The target is a fibronectin type III domain-containing protein from Clostridium perfringens.

Target sequence: AYINAIKVMNDDNVKDENIKIATNTLNQAALGLKENPLTTPPDVGDARVEAIGIESSTLMLRWTLVPDAASYNVYRVDNLTGEEILLTNTTSLYYRVSDLAPGVTYTFKVKAINKNGIEGALPSINVTTKFILDKERPSDVKN

Starting nanobody, numbered sequentially rather than by an antibody scheme: DVQLQASGGGSVQAGGSLRLSCVASQNIGSDDYMGWYRQVPGSQRERVALIIDDYIEYAGSVEGRFTISRDNAKNSIYLQMNNLKPEDSAVYYCRADTWGEYWGQGTQVTVSS

Folding the sequences together gives this model.
Amino acid sequence: AYINAIKVMNDDNVKDENIKIATNTLNQAALGLKENPLTTPPDVGDARVEAIGIESSTLMLRWTLVPDAASYNVYRVDNLTGEEILLTNTTSLYYRVSDLAPGVTYTFKVKAINKNGIEGALPSINVTTKFILDKERPSDVKN
Amino acid sequence: DVQLQASGGGSVQAGGSLRLSCVASQNIGSDDYMGWYRQVPGSQRERVALIIDDYIEYAGSVEGRFTISRDNAKNSIYLQMNNLKPEDSAVYYCRADTWGEYWGQGTQVTVSS
């Protein structure tokens, strides 16, 4: 929100002065908003997320370091509702996701959290788990 | 593109040991996924061990007998296989996930009873 530092407006000379003050106040507020650390999300830059070690019921997410991050939130996105379901908060650069259904496409998001608690999202990823081919393992374990 | 070259396979008797090596053609970061997989004819390739940073995981059938390790200076991972059993016989493959999924050529391990 911008703050309008307006003096009393009962005078024509005050009117012109108030326009200059309001213009300067808006310019300073815009500059402050760009640089305000209390509301500024972390600069995620070119940080990326990758799904690795993909199996039928598990995978690992890993991502590149965001220098401003104090931690990361990892979400699975419900494909029907768009709801972001929090899986973990971690200071690591990877997370093992388990209990997934085979052959299903999942969407994951990682958000860097700076020291002021502001989130910055890395690009989301879609990943499909491997299909279970039980019929091709007649003598082996069924799971 | 990353090229992976696995080596160290061979024939041993049950109870023996082998050490597999996998060398990457270019730098693989400690935050990249690397792992060993194995496959017998007619079966799916199964994961034996993985390593990413300090995180290591083994298949239950090999835990306590196999050890994965990494030498980042040589862009290499290793699989020390002790107390080998006939059911460990397979073609072993190394894998790297580094902004893409890459596989090495297999190396045959044969354990005779």
């Amino acid at each position: 929100a911008y703050i309008n530092a307006i003096k009393v407006m009962n005078d024509d000379n005050v009117k012109d002065e108030n326009i200059k003050i309001a213009t300067n106040t808006l310019n300073q507020a815009a500059l402050g908003l760009k640089e305000n650390p209390l509301t500024t999300p972390p600069d995620v830059g070119d940080a990326r997320v990758e799904a690795i070690g993909i199996e039928s019921s598990t995978l690992m997410l890993r991502w590149t370091l965001v220098p401003d991050a104090a931690s990361y939130n990892v979400y699975r996105v419900d494909n029907l509702t768009g709801e972001e379901i929090l899986l973990t908060n971690t200071t690591s650069l990877y997370y093992r996701v388990s209990d997934l259904a085979p052959g299903v496409t999942y969407t994951f998001k990682v958000k860097a959290i700076n020291k002021n608690g502001i989130e910055g999202a890395l690009p989301s990823i879609n990943v499909t788990t491997k299909f279970i081919l039980d019929k091709e393992r007649p003598s082996d374990v069924k799971n | 593109d990353v090229q992976l070259q696995a080596s160290g396979g061979g024939s041993v008797q049950a109870g023996g040991s082998l050490r597999l090596s996998c060398v990457a053609s270019q730098n693989i970061g400690s935050d990249d996924y690397m792992g060993w997989y194995r496959q017998v004819p007619g079966s799916q390739r199964e994961r034996v061990a993985l390593i990413i940073d300090d995180y290591i995981e083994y298949a239950g059938s090999v835990e306590g007998r196999f050890t994965i390790s990494r030498d980042n200076a040589k862009n290499s991972i290793y699989l020390q296989m002790n107390n080998l059993k006939p059911e460990d016989s397979a073609v072993y493959y190394c894998r790297a996930d580094t902004w893409g999924e890459y596989w090495g050529q297999g190396t045959q391990v044969t354990v005779s009873s």

Every structure and outcome here was computed, and none was measured at the bench.

The first design changed the binder's tyrosine 33 to phenylalanine and arginine 95 to lysine. Tyr33 had rested against the target's Ile52, Gly53 and Met60, and Arg95 against Gly53. This yielded a binder predicted to grip far less firmly than the start. No reliable pose emerged, so either the hydroxyl or the guanidinium group may have mattered.

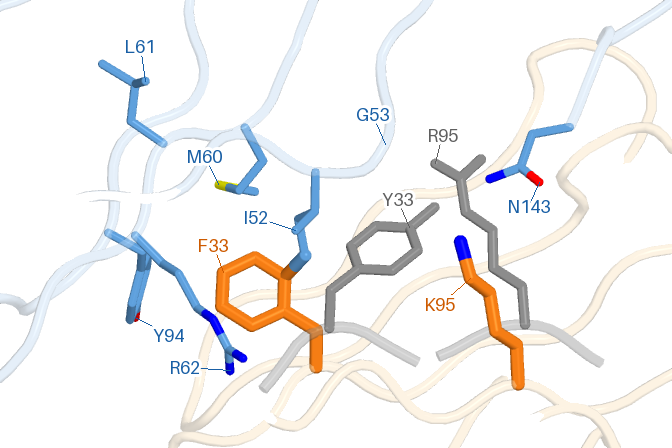
Tyrosine 33 to phenylalanine and arginine 95 to lysine near target Ile52, Gly53 and Met60, with old side chains gray, new ones orange and target residues blue. Here and below, any dashes link polar atoms that lie close in one sampled model; only those that persist from model to model count as bonds in the text.

Next came tyrosine 55 to phenylalanine and glutamate 57 to asparagine, both in CDR2. The tyrosine had lain on the target's Met60 and Tyr94, and the glutamate had formed a salt bridge with its Arg96. Against the start, predicted binding was weaker. Phe55 kept the packing, but neutral Asn57 only grazed Arg96, making the lost charge pair the likelier cause.

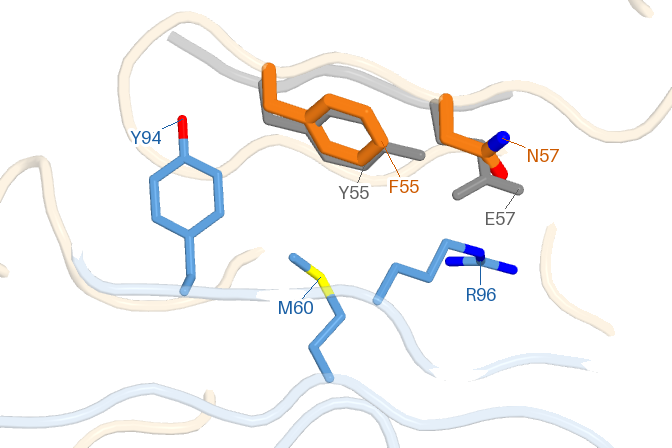
Tyrosine 55 to phenylalanine and glutamate 57 to asparagine, beside target Met60, Tyr94 and Arg96.

Another design took tyrosine 55 to glutamate and threonine 98 to tyrosine. Tyr55 had covered the target's Met60 and Tyr94, while Thr98 had just brushed its Glu50 and Arg62. The change hurt predicted binding badly and left the pose uncertain. A charge may have suited that greasy patch poorly, though the bulkier residue 98 could also have contributed.

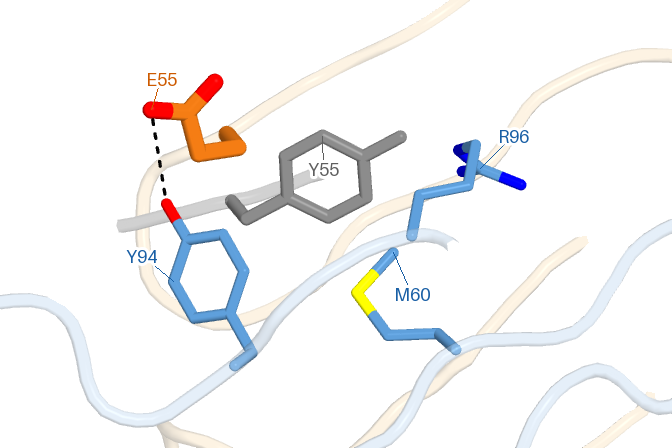
Tyrosine 55 to glutamate, with target Met60, Tyr94 and Arg96.

Then came isoleucine 52 to methionine and glutamate 57 to aspartate. The binder's isoleucine had touched target Tyr94, and its glutamate had paired with Arg96. With these mutations, the binder was expected to bind more tightly, and it became the best design so far. Met52 reached the target's Ile52 and Met60 as well as Tyr94, and Asp57 kept the salt bridge. The binder's Asp54 also gained a hydrogen bond to Tyr94, and its Tyr55 met Arg96. Flexible methionine plausibly fitted the hydrophobic surface better, although it was not tested alone.

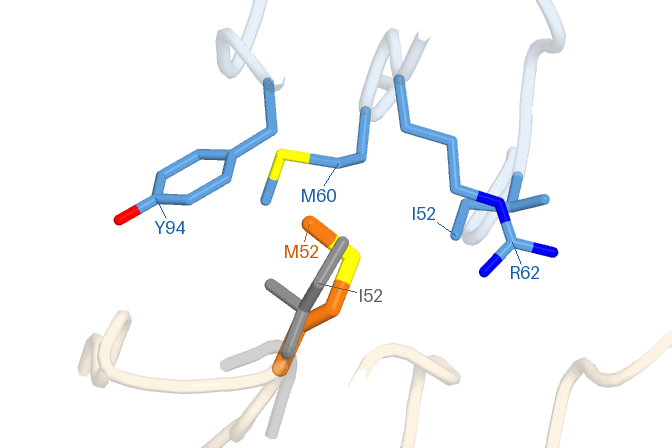
Isoleucine 52 to methionine, among target Ile52, Met60, Arg62 and Tyr94.

Onto that went tyrosine 33 to glutamine, leucine 50 to methionine, aspartate 54 to valine and aspartate 97 to threonine. Tyr33 and Asp97 had both pressed on the target's Ile52, hydrogen bonding to its Glu55 and Gly53 backbone, respectively. Leu50 had skimmed Met60 and Arg96, and Asp54 had bonded to Tyr94. Predicted binding went sharply down, with no dependable pose to single out a cause.

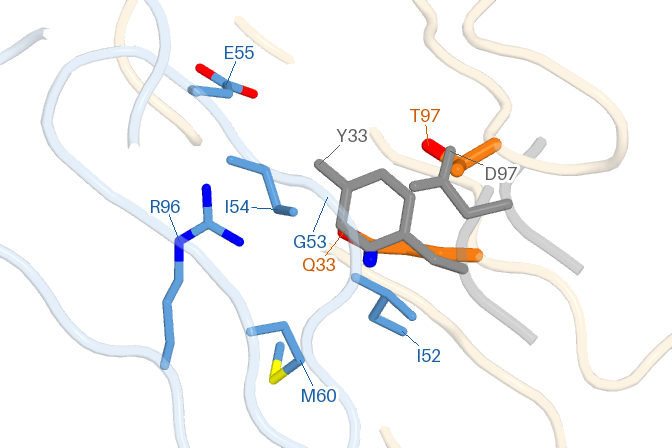
Tyrosine 33 to glutamine and aspartate 97 to threonine, near target Ile52, Gly53 and Glu55.

The next design changed tyrosine 33 to histidine and tyrosine 55 to glutamine. The first ring had contacted the target's Ile52, Gly53 and Glu55, the second its Met60, Tyr94 and Arg96. The resulting binder was predicted to hold on far less firmly than the best design so far. Its placement was unclear, but smaller, more polar side chains may have covered this surface poorly.

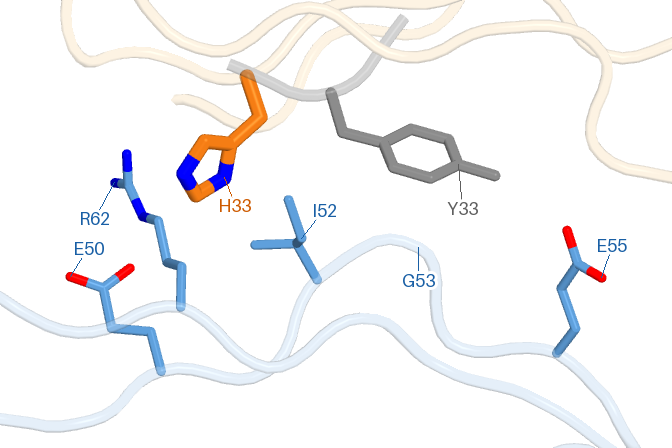
Tyrosine 33 to histidine, by target Ile52, Gly53 and Glu55.

Aspartate 54 to phenylalanine, tyrosine 55 to valine, arginine 95 to glutamate and glutamate 101 to tyrosine then arrived together. Asp54 and Tyr55 had shared the target's Tyr94, Arg95 had hydrogen bonded to its Ile54 backbone, and Glu101 had made a salt bridge with its Lys130. Compared with the best design so far, modelled binding was much weaker. No trustworthy pose remained, and removing several polar partners at once was a plausible reason.

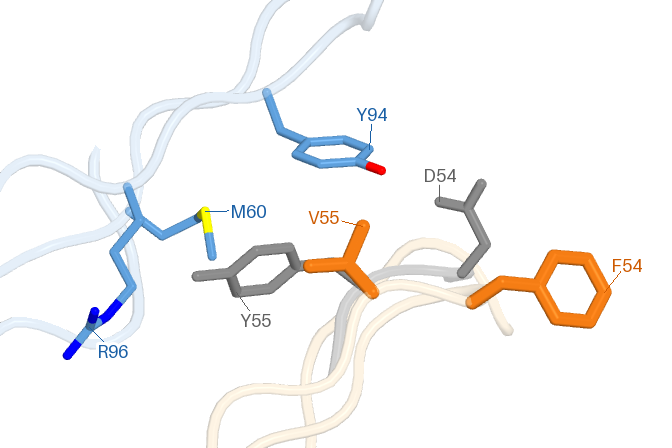
Tyrosine 55 to valine and aspartate 54 to phenylalanine, laid onto the earlier pose by target Met60, Tyr94 and Arg96.

After that came aspartate 31 to glutamate and aspartate 97 to histidine. Asp31 had made a backbone hydrogen bond with the target's Arg62, and Asp97 had bonded to its Gly53 backbone. The pair greatly hurt predicted binding, and the pose was unresolved. Since glutamate preserved both backbone and charge, suspicion fell more on the histidine.

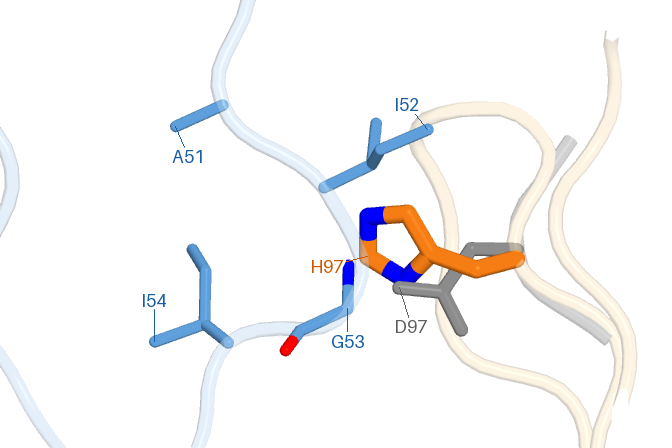
Aspartate 97 to histidine, overlaid on the earlier pose near target Ile52, Gly53 and Ile54.

Now consider aspartate 97 to serine with glutamate 101 to lysine. These CDR3 acids had engaged the target's Gly53 backbone and Lys130, respectively. With both replaced, the binder was expected to bind far less tightly. It found no convincing pose. Serine may have been a poor stand-in for a carboxylate, and the new lysine could have repelled Lys130.

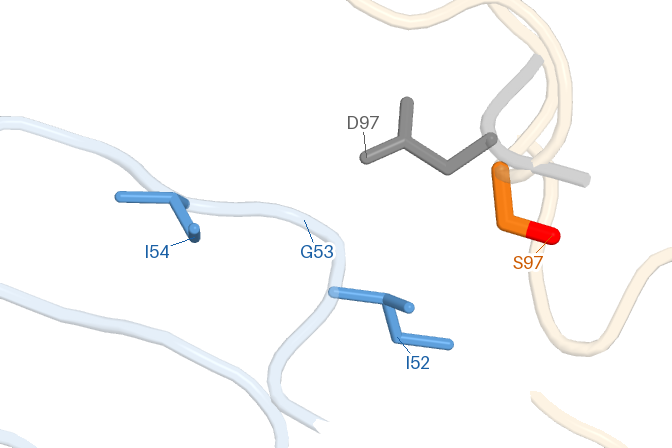
Aspartate 97 to serine, placed on the earlier pose beside target Ile52, Gly53 and Ile54.

The following design changed aspartate 31 to tyrosine and aspartate 57 to glutamate. Asp31 had its backbone bond with the target's Arg62, and Asp57 its salt bridge with Arg96. Predicted binding went up, making this the best design so far. Both interactions survived, while the binder's Gln44 lost contact with target Leu133. These contacts did not explain the gain, but they suggested that position 31 needed no negative charge.

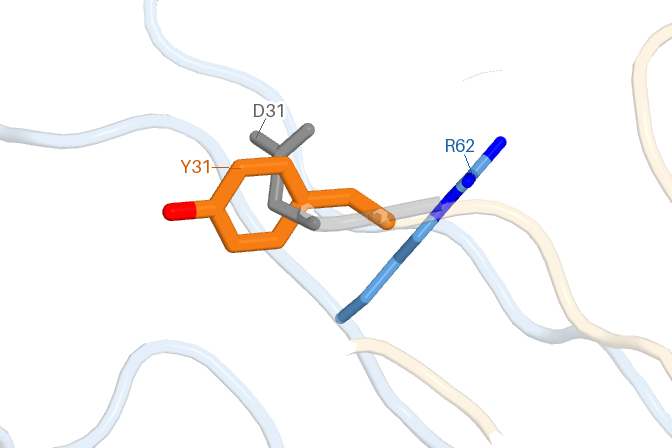
Aspartate 31 to tyrosine, next to target Arg62.

To this were added tyrosine 33 to phenylalanine, tyrosine 55 to tryptophan, arginine 95 to asparagine and aspartate 97 to threonine. Tyr33, Arg95 and Asp97 had converged on the target's Ile52 to Ile54 stretch, and Tyr55 had lain across its Met60, Tyr94 and Arg96. This produced a binder with a far looser predicted grip and no credible pose. Lost backbone hydrogen bonds may have contributed.

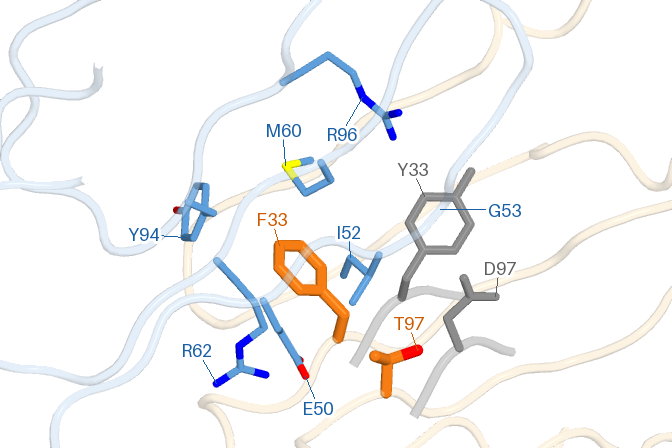
Tyrosine 33 to phenylalanine and aspartate 97 to threonine, around target Ile52, Gly53 and Met60.

Then came glycine 29 to proline and tyrosine 55 to leucine. Gly29, in CDR1, had no lasting target contact, whereas Tyr55 had spanned the target's Met60, Tyr94 and Arg96. Relative to the best design so far, predicted binding was far weaker. The pose shifted, Leu55 retained only Tyr94, and the binder's Trp99 settled against target Arg48 and Glu50. Pro29 made no steady contact. In this setting, the shift seemed to cost useful packing.

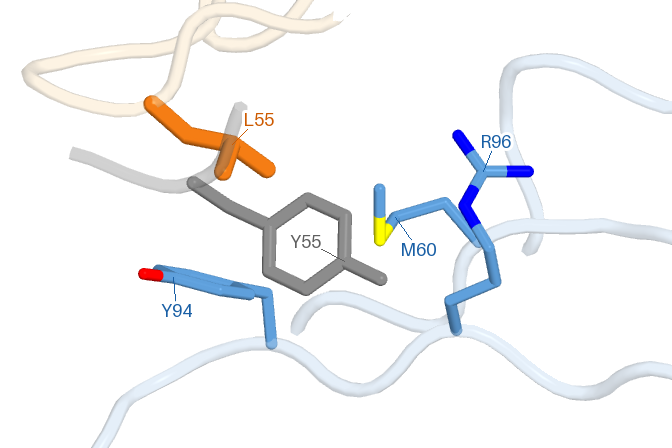
Tyrosine 55 to leucine, with target Met60, Tyr94 and Arg96.

Another design combined tyrosine 33 to threonine, methionine 52 to valine, arginine 95 to leucine and tyrosine 102 to glutamate. Tyr33 and Arg95 had met the target around Gly53, Met52 had bridged its Ile52, Met60 and Tyr94, and Tyr102 had no regular partner. These changes severely hurt predicted binding. The pose was undetermined, though shorter side chains might have left gaps at the center of the interface.

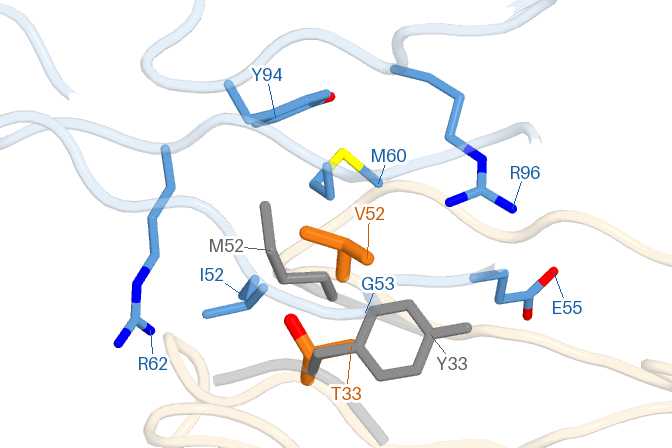
Methionine 52 to valine and tyrosine 33 to threonine, superposed on the earlier pose near target Ile52, Gly53, Met60 and Tyr94.

Next were glutamate 57 to glutamine and arginine 95 to leucine. Glu57 had paired with the target's Arg96, and Arg95 had bonded to its Ile54 backbone, close to the like charge of Lys130. With these mutations, the binder was expected to bind less tightly. It adopted a different pose, with Gln57 hydrogen bonding to the target's Gly53 backbone and Glu55, and Leu95 making no steady contact. The new bonds apparently did not make up for those lost.

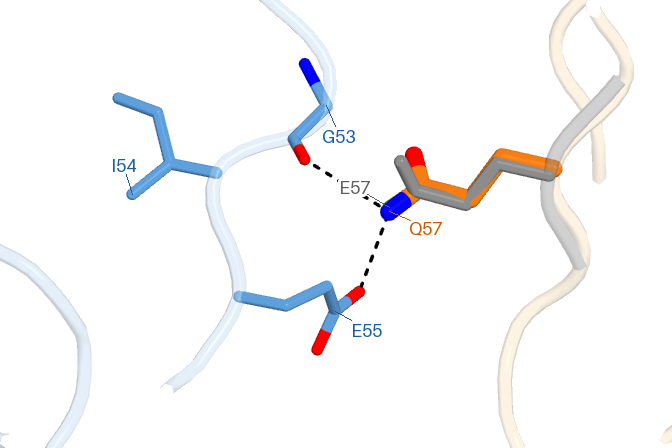
Glutamate 57 to glutamine near target Gly53, Ile54 and Glu55, with the old binder laid onto the new pose.

Glycine 29 to proline and tyrosine 55 to leucine then returned, joined by aspartate 32 to threonine and tryptophan 99 to lysine. Asp32 had formed a salt bridge with the target's Arg62, and Tyr55 had covered its Met60, Tyr94 and Arg96. Gly29 and Trp99 had no stable partners. Predicted binding rose, and this became the best design so far.

Leu55 now touched both Met60 and Tyr94, the binder's Tyr33 gained Met60, and its Met52 gained Arg62, although Asp54 lost its bond to Tyr94. Pro29, Thr32 and Lys99 made no steady contacts. Because the proline and leucine had fared poorly as a pair, the turnaround came from Thr32, Lys99 or both. Perhaps removing the tryptophan discouraged the shifted pose.

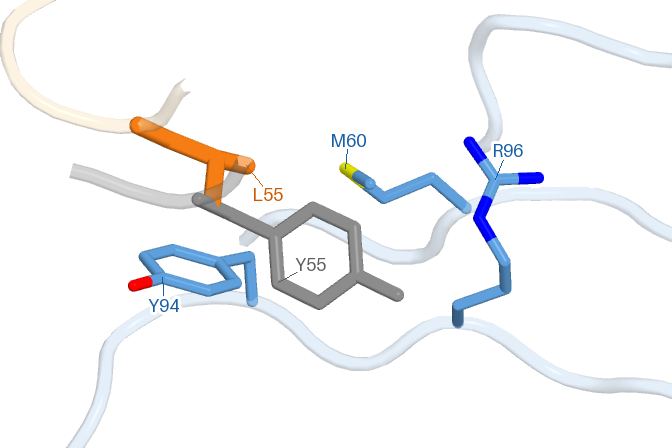
Tyrosine 55 to leucine, beside target Met60, Tyr94 and Arg96.

From there came methionine 52 to lysine and tyrosine 102 to proline. Met52 had nestled among the target's Ile52, Met60, Arg62 and Tyr94, while Tyr102 had no consistent contact. This gave a binder predicted to grip far less firmly, with no secure pose. Lysine would have put a positive charge on a hydrophobic patch beside Arg62, and proline may have distorted the base of CDR3.

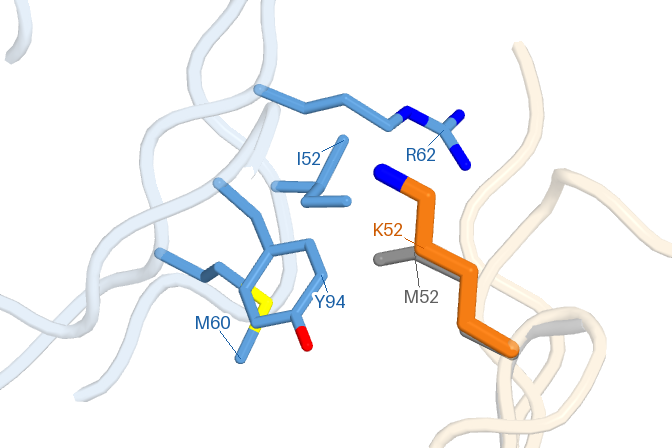
Methionine 52 to lysine, set onto the earlier pose among target Ile52, Met60, Arg62 and Tyr94.

The best design overall therefore carried Pro29, Tyr31, Thr32, Met52, Leu55 and Lys99, with position 57 back at glutamate. Its interface was modelled with confidence, and its predicted binding was far stronger than at the start.

Final sequence: DVQLQASGGGSVQAGGSLRLSCVASQNIPSYTYMGWYRQVPGSQRERVALIMDDLIEYAGSVEGRFTISRDNAKNSIYLQMNNLKPEDSAVYYCRADTKGEYWGQGTQVTVSS

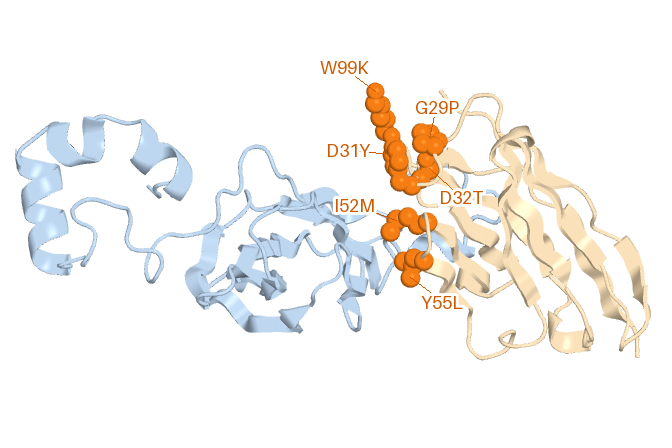
The whole final complex, with the target pale blue, the binder pale orange and side chains that differ from the start as orange spheres.

So what did this target want? The predictions favored hydrophobic cover over its Ile52, Met60 and Tyr94, supplied by the binder's Tyr33, a flexible methionine at 52, and tyrosine or, in the right company, leucine at 55. They favored an acid at binder position 57 facing target Arg96, and keeping Arg95 and Asp97 against the target backbone at Ile54 and Gly53. Around the edge, binder Glu101 paired with target Lys130, framework Tyr37 and Arg47 held target Glu55, and position 31 needed only a backbone bond with Arg62.

The mutations to avoid, by these predictions, were charges at 52 or 55, neutral amides at 57, and replacements of Tyr33, Arg95 or Asp97. Each was tried only alongside other mutations, so these warnings remain inferences.